# Minibinder substitutions against a DUF2249 domain-containing protein

A methionine on a helix, amid leucines and prolines, marked the binding site on the target, a DUF2249 domain-containing protein from Pseudomonadota. Mutants of a 75-residue minibinder were each compared with the working design, the best sequence up to that point. All structures and binding outcomes here came from computation, not from measurement.

Target sequence: MTPQDLRHLAPPKPMEIILDAAEQMRPGDSLAWVLPHHPTPLLPMLEKAGLLYRFELSGDGGVVLILSAGSKSREQERDKAKTVEEAECTGGT

Starting binder sequence: SNPPGELSPTILELLGDGRPFLIEEWGMSEKDADEVIAKVEARLRKEPRPNDVIVFLAVLKDVGKEKMEAIAAAQ

A model of the two together, with the target as the first chain:
Amino acid sequence: MTPQDLRHLAPPKPMEIILDAAEQMRPGDSLAWVLPHHPTPLLPMLEKAGLLYRFELSGDGGVVLILSAGSKSREQERDKAKTVEEAECTGGT
Amino acid sequence: SNPPGELSPTILELLGDGRPFLIEEWGMSEKDADEVIAKVEARLRKEPRPNDVIVFLAVLKDVGKEKMEAIAAAQ
């Protein structure tokens, strides 16, 4: 996994990219970005979206945000194919 | 359907979270952020699933982008 470096982008571009990705994430997905700081106001919104996040330090002074779409494993993928009303389905019903 | 004014507690909290997010991470003035939040709320009330958090994030992103484009066009 190679995190996408967003440090050269001015606001609002980094957050637009992250929100767009969060909207499209599916169970089992994991994405990472390098940022110049912790995006603290974003974090409660990610939590309420059911997304998990953690931070690492990059080797060059950046902050790596790692975002995961819940704790589901690959066995959930099989059950999801049978259940279209699953609470986490994109687009909703 | 969604009657006017029936946003869940979670969505109401997200509207509150969205304000500092727009100011601190999007670089908006307090006035512009307040306008965006008001528009996000109004647009959510018209959505088929107004209490879906993923829908909230999509609407927040879309309205925020529209505001930044309007600011740029006014210059």

That methionine, target M45, formed a nonpolar patch with M15, L19, P41 and L42, and the site also included the target's charged K48, E16, D20 and E23. The starting binder met this surface with helices 1 and 3. Helix 1 ran from target K48, which formed salt bridges with binder E13 and D17, toward the target's loop residues P12, H37 and P39. Helix 3 reached M45 and the acidic residues.

## R49K

Binder R49K was predicted to be harmless, ranking about level with the starting design, and was not kept. Neither arginine nor lysine made a lasting contact with the target from this loop position, so the exchange of positive side chains probably mattered little to the interface.

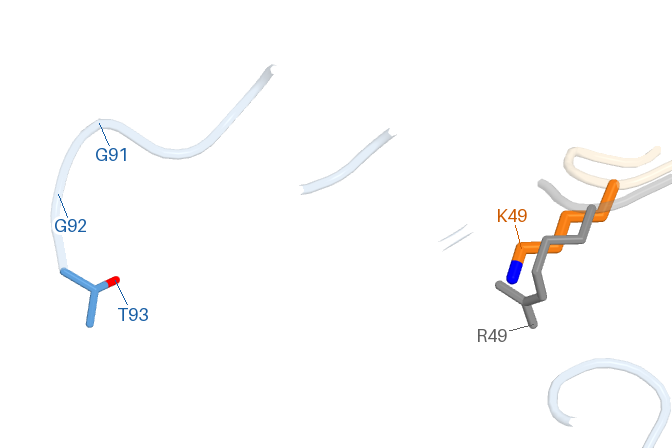
Binder R49K with target G91, G92 and T93, showing the old side chain in gray, the new one in orange and target residues in blue. Here and below, any dashes link polar atoms that lie close in one sampled model; the text goes by what most predictions agree on, which may be fewer bonds.

## F21V

Predicted affinity was lower with F21V, in binder helix 1. Phenylalanine had spanned target M15, L19, P41, L42 and M45. The shorter valine no longer reached M15 or L19, and binder D17 lost touch with target P44. Poorer coverage of the nonpolar patch was the likely cost.

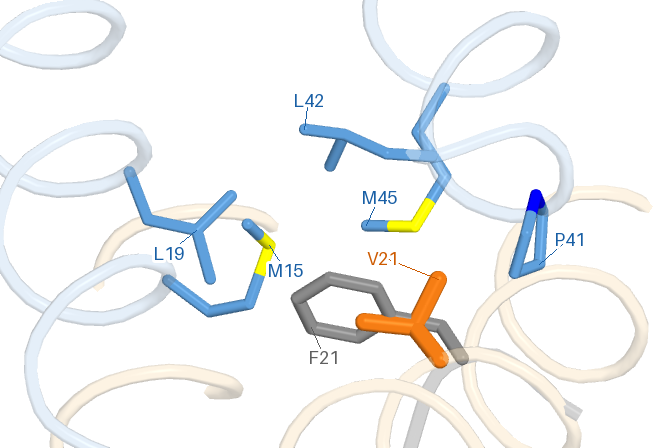
Binder F21V with target M15, L19, P41, L42 and M45.

## L60E

The L60E mutant was far less likely to bind, by the model. Leucine in binder helix 3 had rested against target M45, whereas the mutant could not be placed reliably on the target. Its contacts were therefore unknown, though burying a carboxylate beside methionine would be expected to be costly.

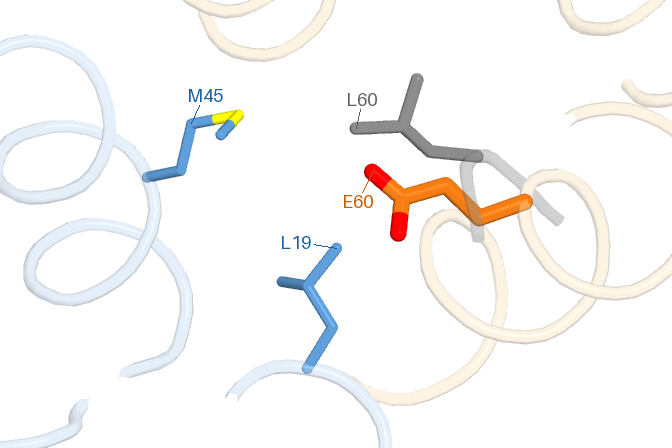
Binder L60E, overlaid on the working design's pose, with target L19 and M45.

## T10D

T10D, in binder helix 1, underperformed in silico. Threonine had leaned on target K48, and aspartate only grazed it. An acid near a lysine can look attractive, but no salt bridge formed here to make up for the lost packing.

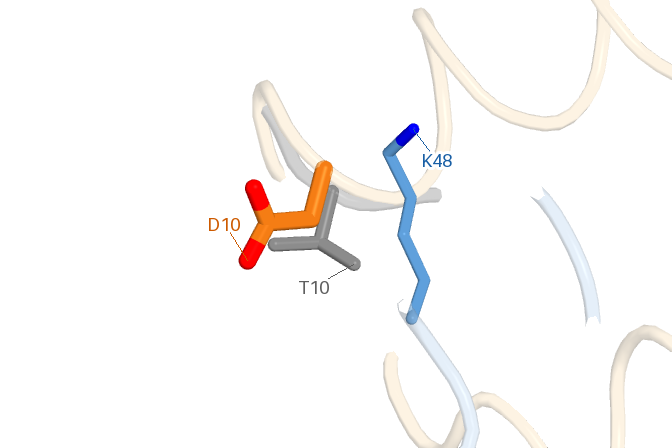
Binder T10D with target K48.

## F21R

Binder F21R was predicted to be very harmful. With the phenyl ring that had covered target M45 and its neighbours gone, no trustworthy binding arrangement emerged. Arginine is large too, but its charged tip was presumably a poor match for the nonpolar patch.

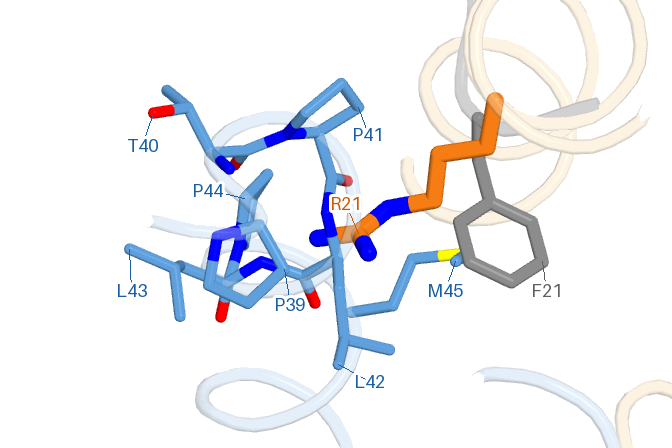
Binder F21R, overlaid on the working design's pose, with target residues P39 through M45.

## E25V

With E25V in binder helix 1, predicted affinity was much lower. Glutamate had lain against target M15, H37, P39 and P41 and formed a hydrogen bond to H37. Valine retained only M15 and P41. It was apparently too short to reach the target's loop, and its branching next to the backbone may also have suited the helix less well.

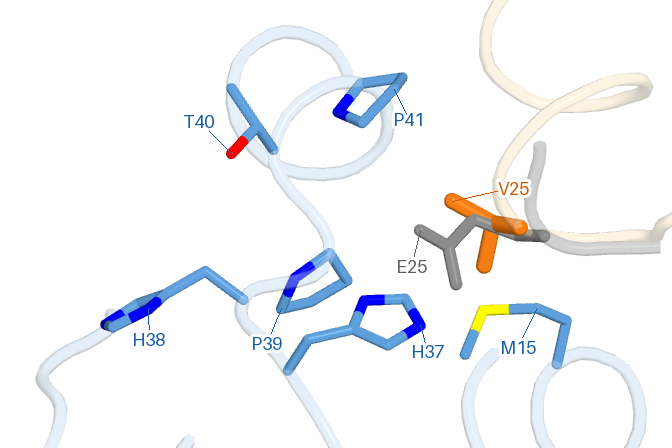
Binder E25V with target M15 and H37 through P41.

## K65H

K65H, in binder helix 3, outperformed the starting sequence in silico and became the working design. Lysine had touched target E16 without forming a salt bridge, whereas histidine made a hydrogen bond to it. The shorter, more rigid side chain may have held its donor in a better position for the carboxylate.

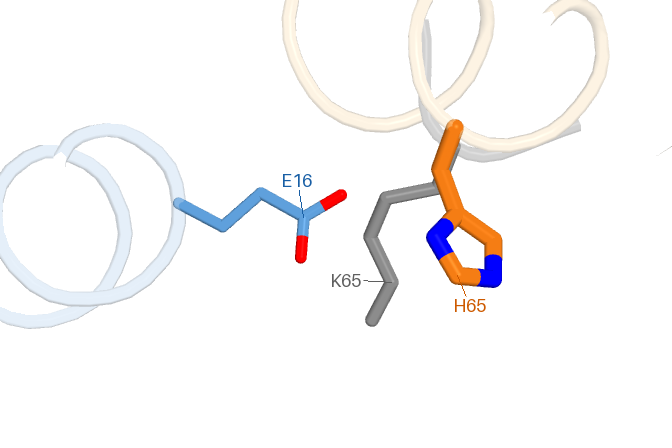
Binder K65H with target E16.

## T10W

The model rated the T10W mutant far less likely to bind than the working design. Despite its bulk, tryptophan only brushed target K48, where threonine had fitted closely, and binder I54 lost its contact with target E23. Together with T10D, this suggested that the position suited a small, uncharged side chain.

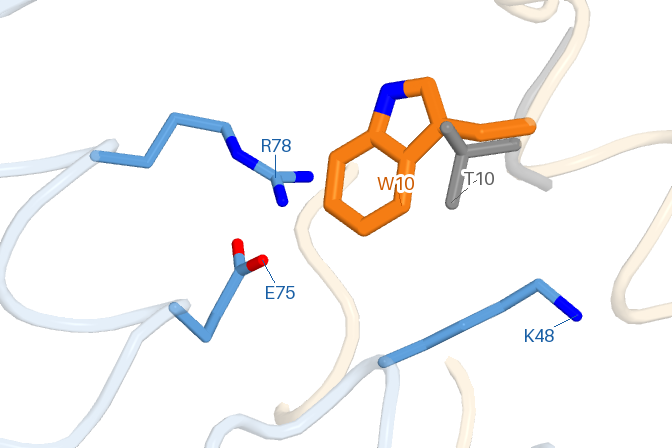
Binder T10W with target K48, E75 and R78.

## F21L

Binder F21L lowered predicted affinity. Leucine preserved the contacts with target M15, P41, L42 and M45 but fell short of L19. Packing gained elsewhere, between binder P20, E25 and F56 and target P41, H37 and M45 respectively, did not compensate. Nonpolar character alone seemed insufficient without the reach of the phenyl ring.

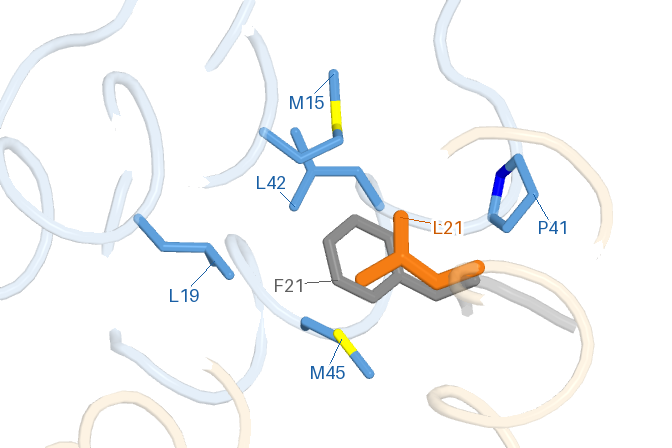
Binder F21L with target M15, L19, P41, L42 and M45.

## G18I

The G18I substitution in binder helix 1 was predicted to be harmful. Glycine had scarcely met target M45, and isoleucine made firm contact with it. However, binder D17 and L60 both lost their hold on M45, and binder I54 parted from target E23. The added bulk probably wedged apart surfaces that had already fitted.

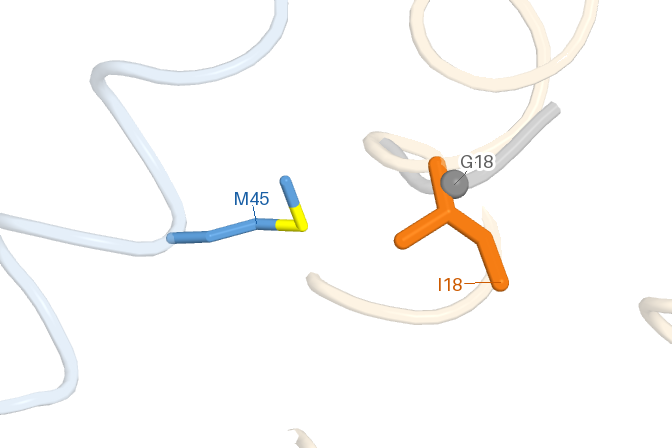
Binder G18I with target M45.

## W26S

W26S underperformed by a wide margin in silico. Tryptophan in binder helix 1 had covered target P12, M15 and E16, while serine made only glancing contact with target P11 and P12. A small polar group apparently could not replace the broad face of an aromatic ring against proline and methionine.

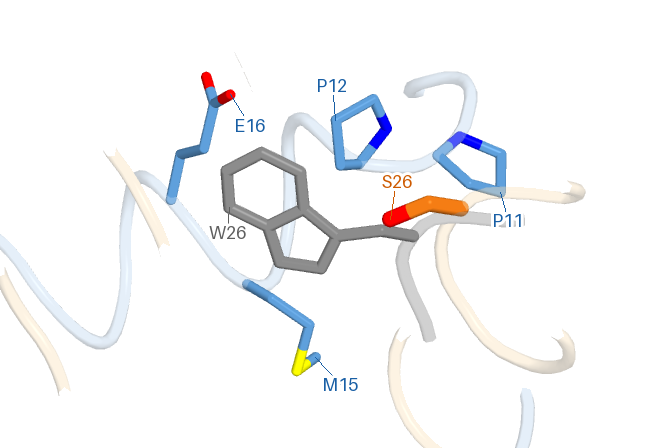
Binder W26S with target P11, P12, M15 and E16.

## L57N

Predicted affinity was far lower for L57N, in binder helix 3. Leucine had made only light contact with target L19, E23, M45 and A49, and asparagine still skimmed M45 and A49. Beyond that modest change, binder F21 lost target P41 and binder L60 lost target M45. Leucine may thus have supported the nonpolar packing around it in a way that a polar amide could not.

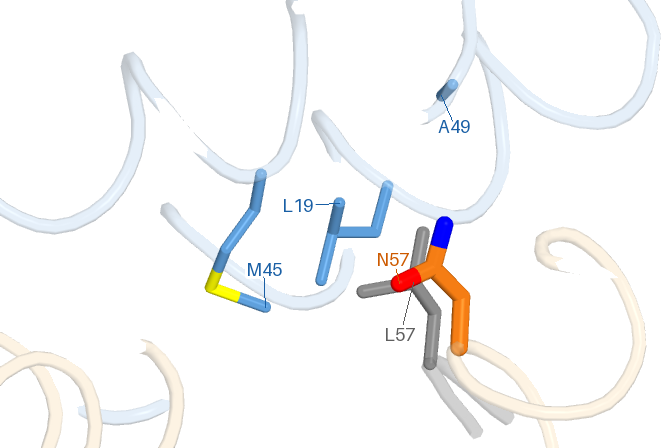
Binder L57N with target L19, M45 and A49.

## L14Y

By the model, L14Y made the design much less likely to bind. Leucine in binder helix 1 had sat against target M45 and K48, but tyrosine kept only K48. Binder E13 also stopped packing against K48, as did binder D17 against target P44 and M45. The longer, hydroxyl-tipped ring seemed to disturb this whole stretch of the interface.

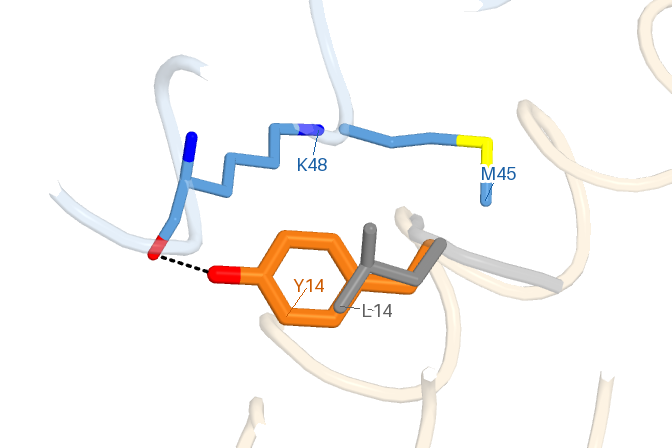
Binder L14Y with target M45 and K48.

## F21V on the K65H background

Repeated in the binder that carried H65, F21V again underperformed in silico. This time valine met only target P41 and L42, giving up M45 as well as M15 and L19. A contact gained between binder P20 and target P41 did not offset the loss, consistent with a need for broad coverage from position 21.

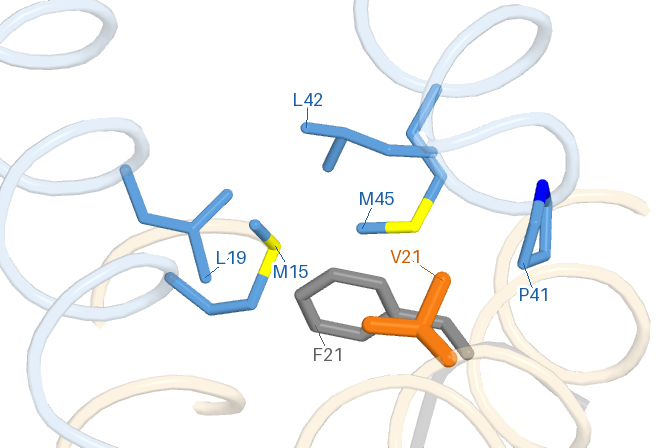
Binder F21V on the K65H background, with target M15, L19, P41, L42 and M45.

## E25L

Binder E25L left predicted affinity about the same, and the working design kept glutamate. Leucine gave up the hydrogen bond to target H37, maintained contact with M15, P39 and P41, and added L42. Unlike valine, it still reached P39. The comparison suggested that extra nonpolar contact could stand in for the hydrogen bond, and that the negative charge was dispensable.

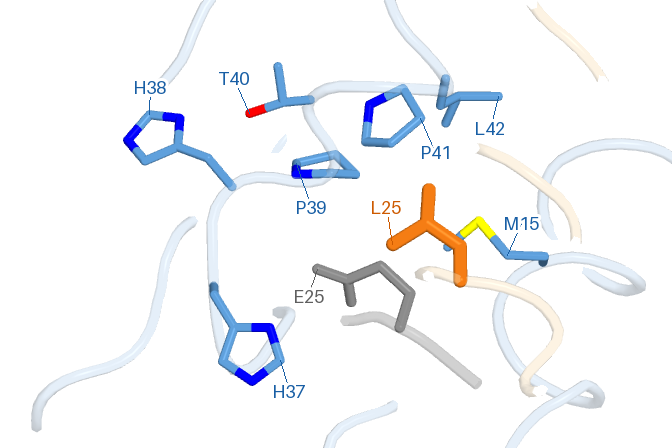
Binder E25L with target M15 and H37 through L42.

## A58V

A58V, in binder helix 3, was predicted to be helpful and joined K65H in the working design. Alanine had hardly reached target E23, whereas valine settled against it, probably filling spare room beside the glutamate's carbon chain. Binder H65 also gained packing against target E16 alongside its hydrogen bond.

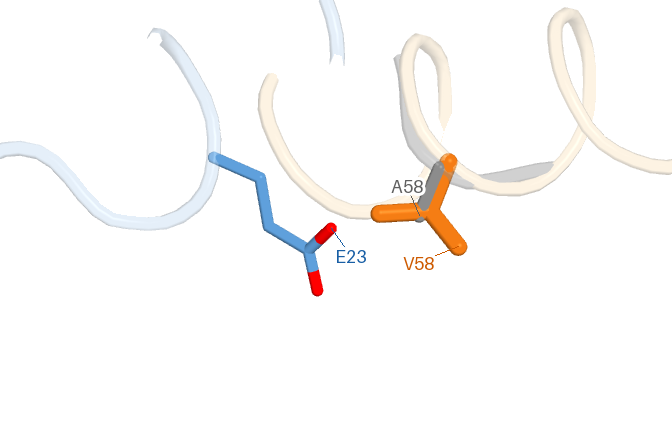
Binder A58V with target E23.

## H65R

The H65R mutant had lower predicted affinity than the working design. Histidine had both nestled against target E16 and hydrogen-bonded to it. Arginine formed a salt bridge with E16 but lost the packing. Since lysine had also ranked below histidine, a compact hydrogen-bonding ring appeared to serve better here than a long, flexible, positive side chain.

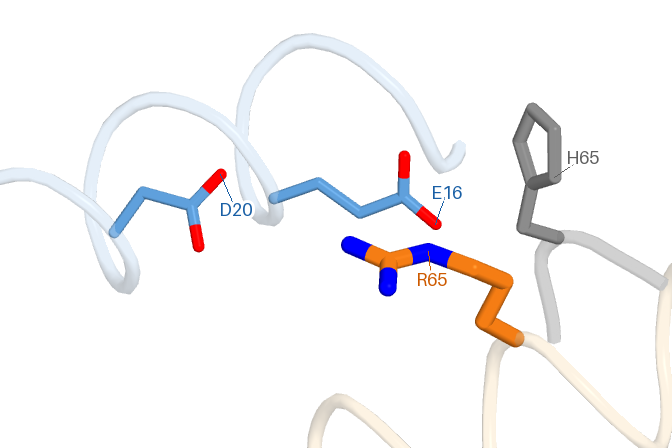
Binder H65R with target E16 and D20.

## E25Y

Binder E25Y was predicted to be strongly harmful. Glutamate had fitted among target M15, P39 and P41 while hydrogen-bonding to H37, but the mutant's position on the target was too uncertain for contacts to explain the result. Given that leucine had been tolerated and valine had not, tyrosine may have exceeded a narrow range of acceptable sizes.

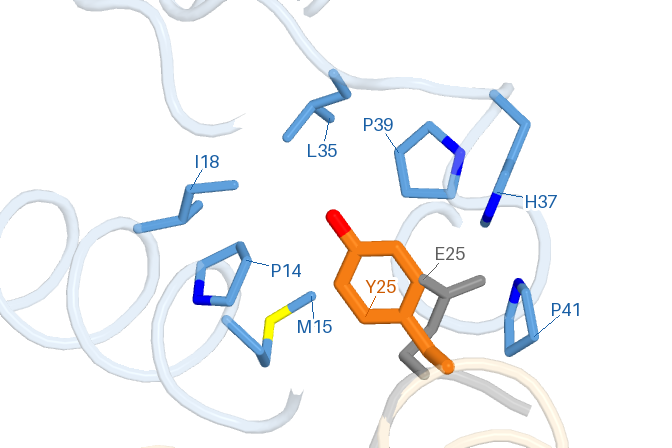
Binder E25Y, overlaid on the working design's pose, with target residues including M15, H37, P39 and P41.

## W26Y

Predicted affinity was higher with binder W26Y, and the substitution was kept. Tyrosine stayed against target P12 and M15 but gave up tryptophan's contact with E16, and binder L57 lost packing against target M45. Set beside W26S, this suggested that an aromatic ring over P12 and M15 was the important feature. The contacts did not explain why tyrosine surpassed tryptophan.

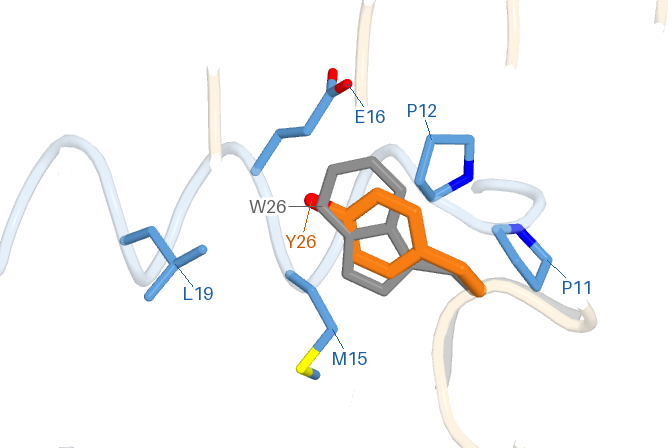
Binder W26Y with target P11, P12, M15, E16 and L19.

## W26Y+A58V+K65H

The best design of the series carried W26Y+A58V+K65H. It far outperformed the starting design in silico, and its interface was predicted with confidence.

Final binder sequence: SNPPGELSPTILELLGDGRPFLIEEYGMSEKDADEVIAKVEARLRKEPRPNDVIVFLVVLKDVGHEKMEAIAAAQ

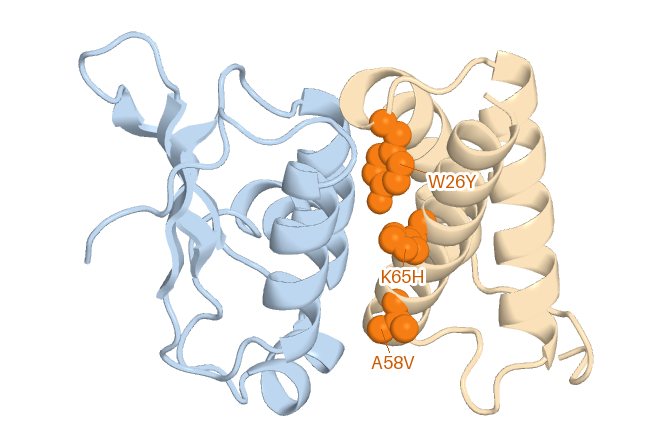
The whole final complex, with the target in pale blue, the binder in pale orange and the side chains changed by W26Y+A58V+K65H as orange spheres.

## What the predictions favored

The predictions favored close nonpolar coverage of target M45 and the patch around it. Phenylalanine at binder position 21 spanned that patch and ranked above leucine, valine and arginine. Leucine was preferred to each alternative tried at binder positions 14, 57 and 60, even though L57 had little direct contact with the target. Glycine at binder position 18 appeared to leave room for its neighbours to reach M45.

Near the target's loops, the model favored an aromatic ring at binder position 26, with tyrosine ahead of tryptophan, and a medium-sized side chain that reached target P39 from position 25, either glutamate or leucine. Along the acidic residues, it preferred binder V58 against target E23 and binder H65 hydrogen-bonded to target E16. Beside target K48, threonine was the best residue tried at binder position 10. The final model also had salt bridges from binder E13 and D17 to target K48 and from binder K61 to target E23, although no mutant tested them directly.

The changes to avoid, by these predictions, were charged or polar groups facing the nonpolar patch, small replacements for the binder's rings at positions 21 and 26, and large increases in bulk at positions 10, 14, 18 and 25. Opposite charges alone were a poor guide, since both T10D and H65R offered one at the expense of packing, and both lowered predicted affinity.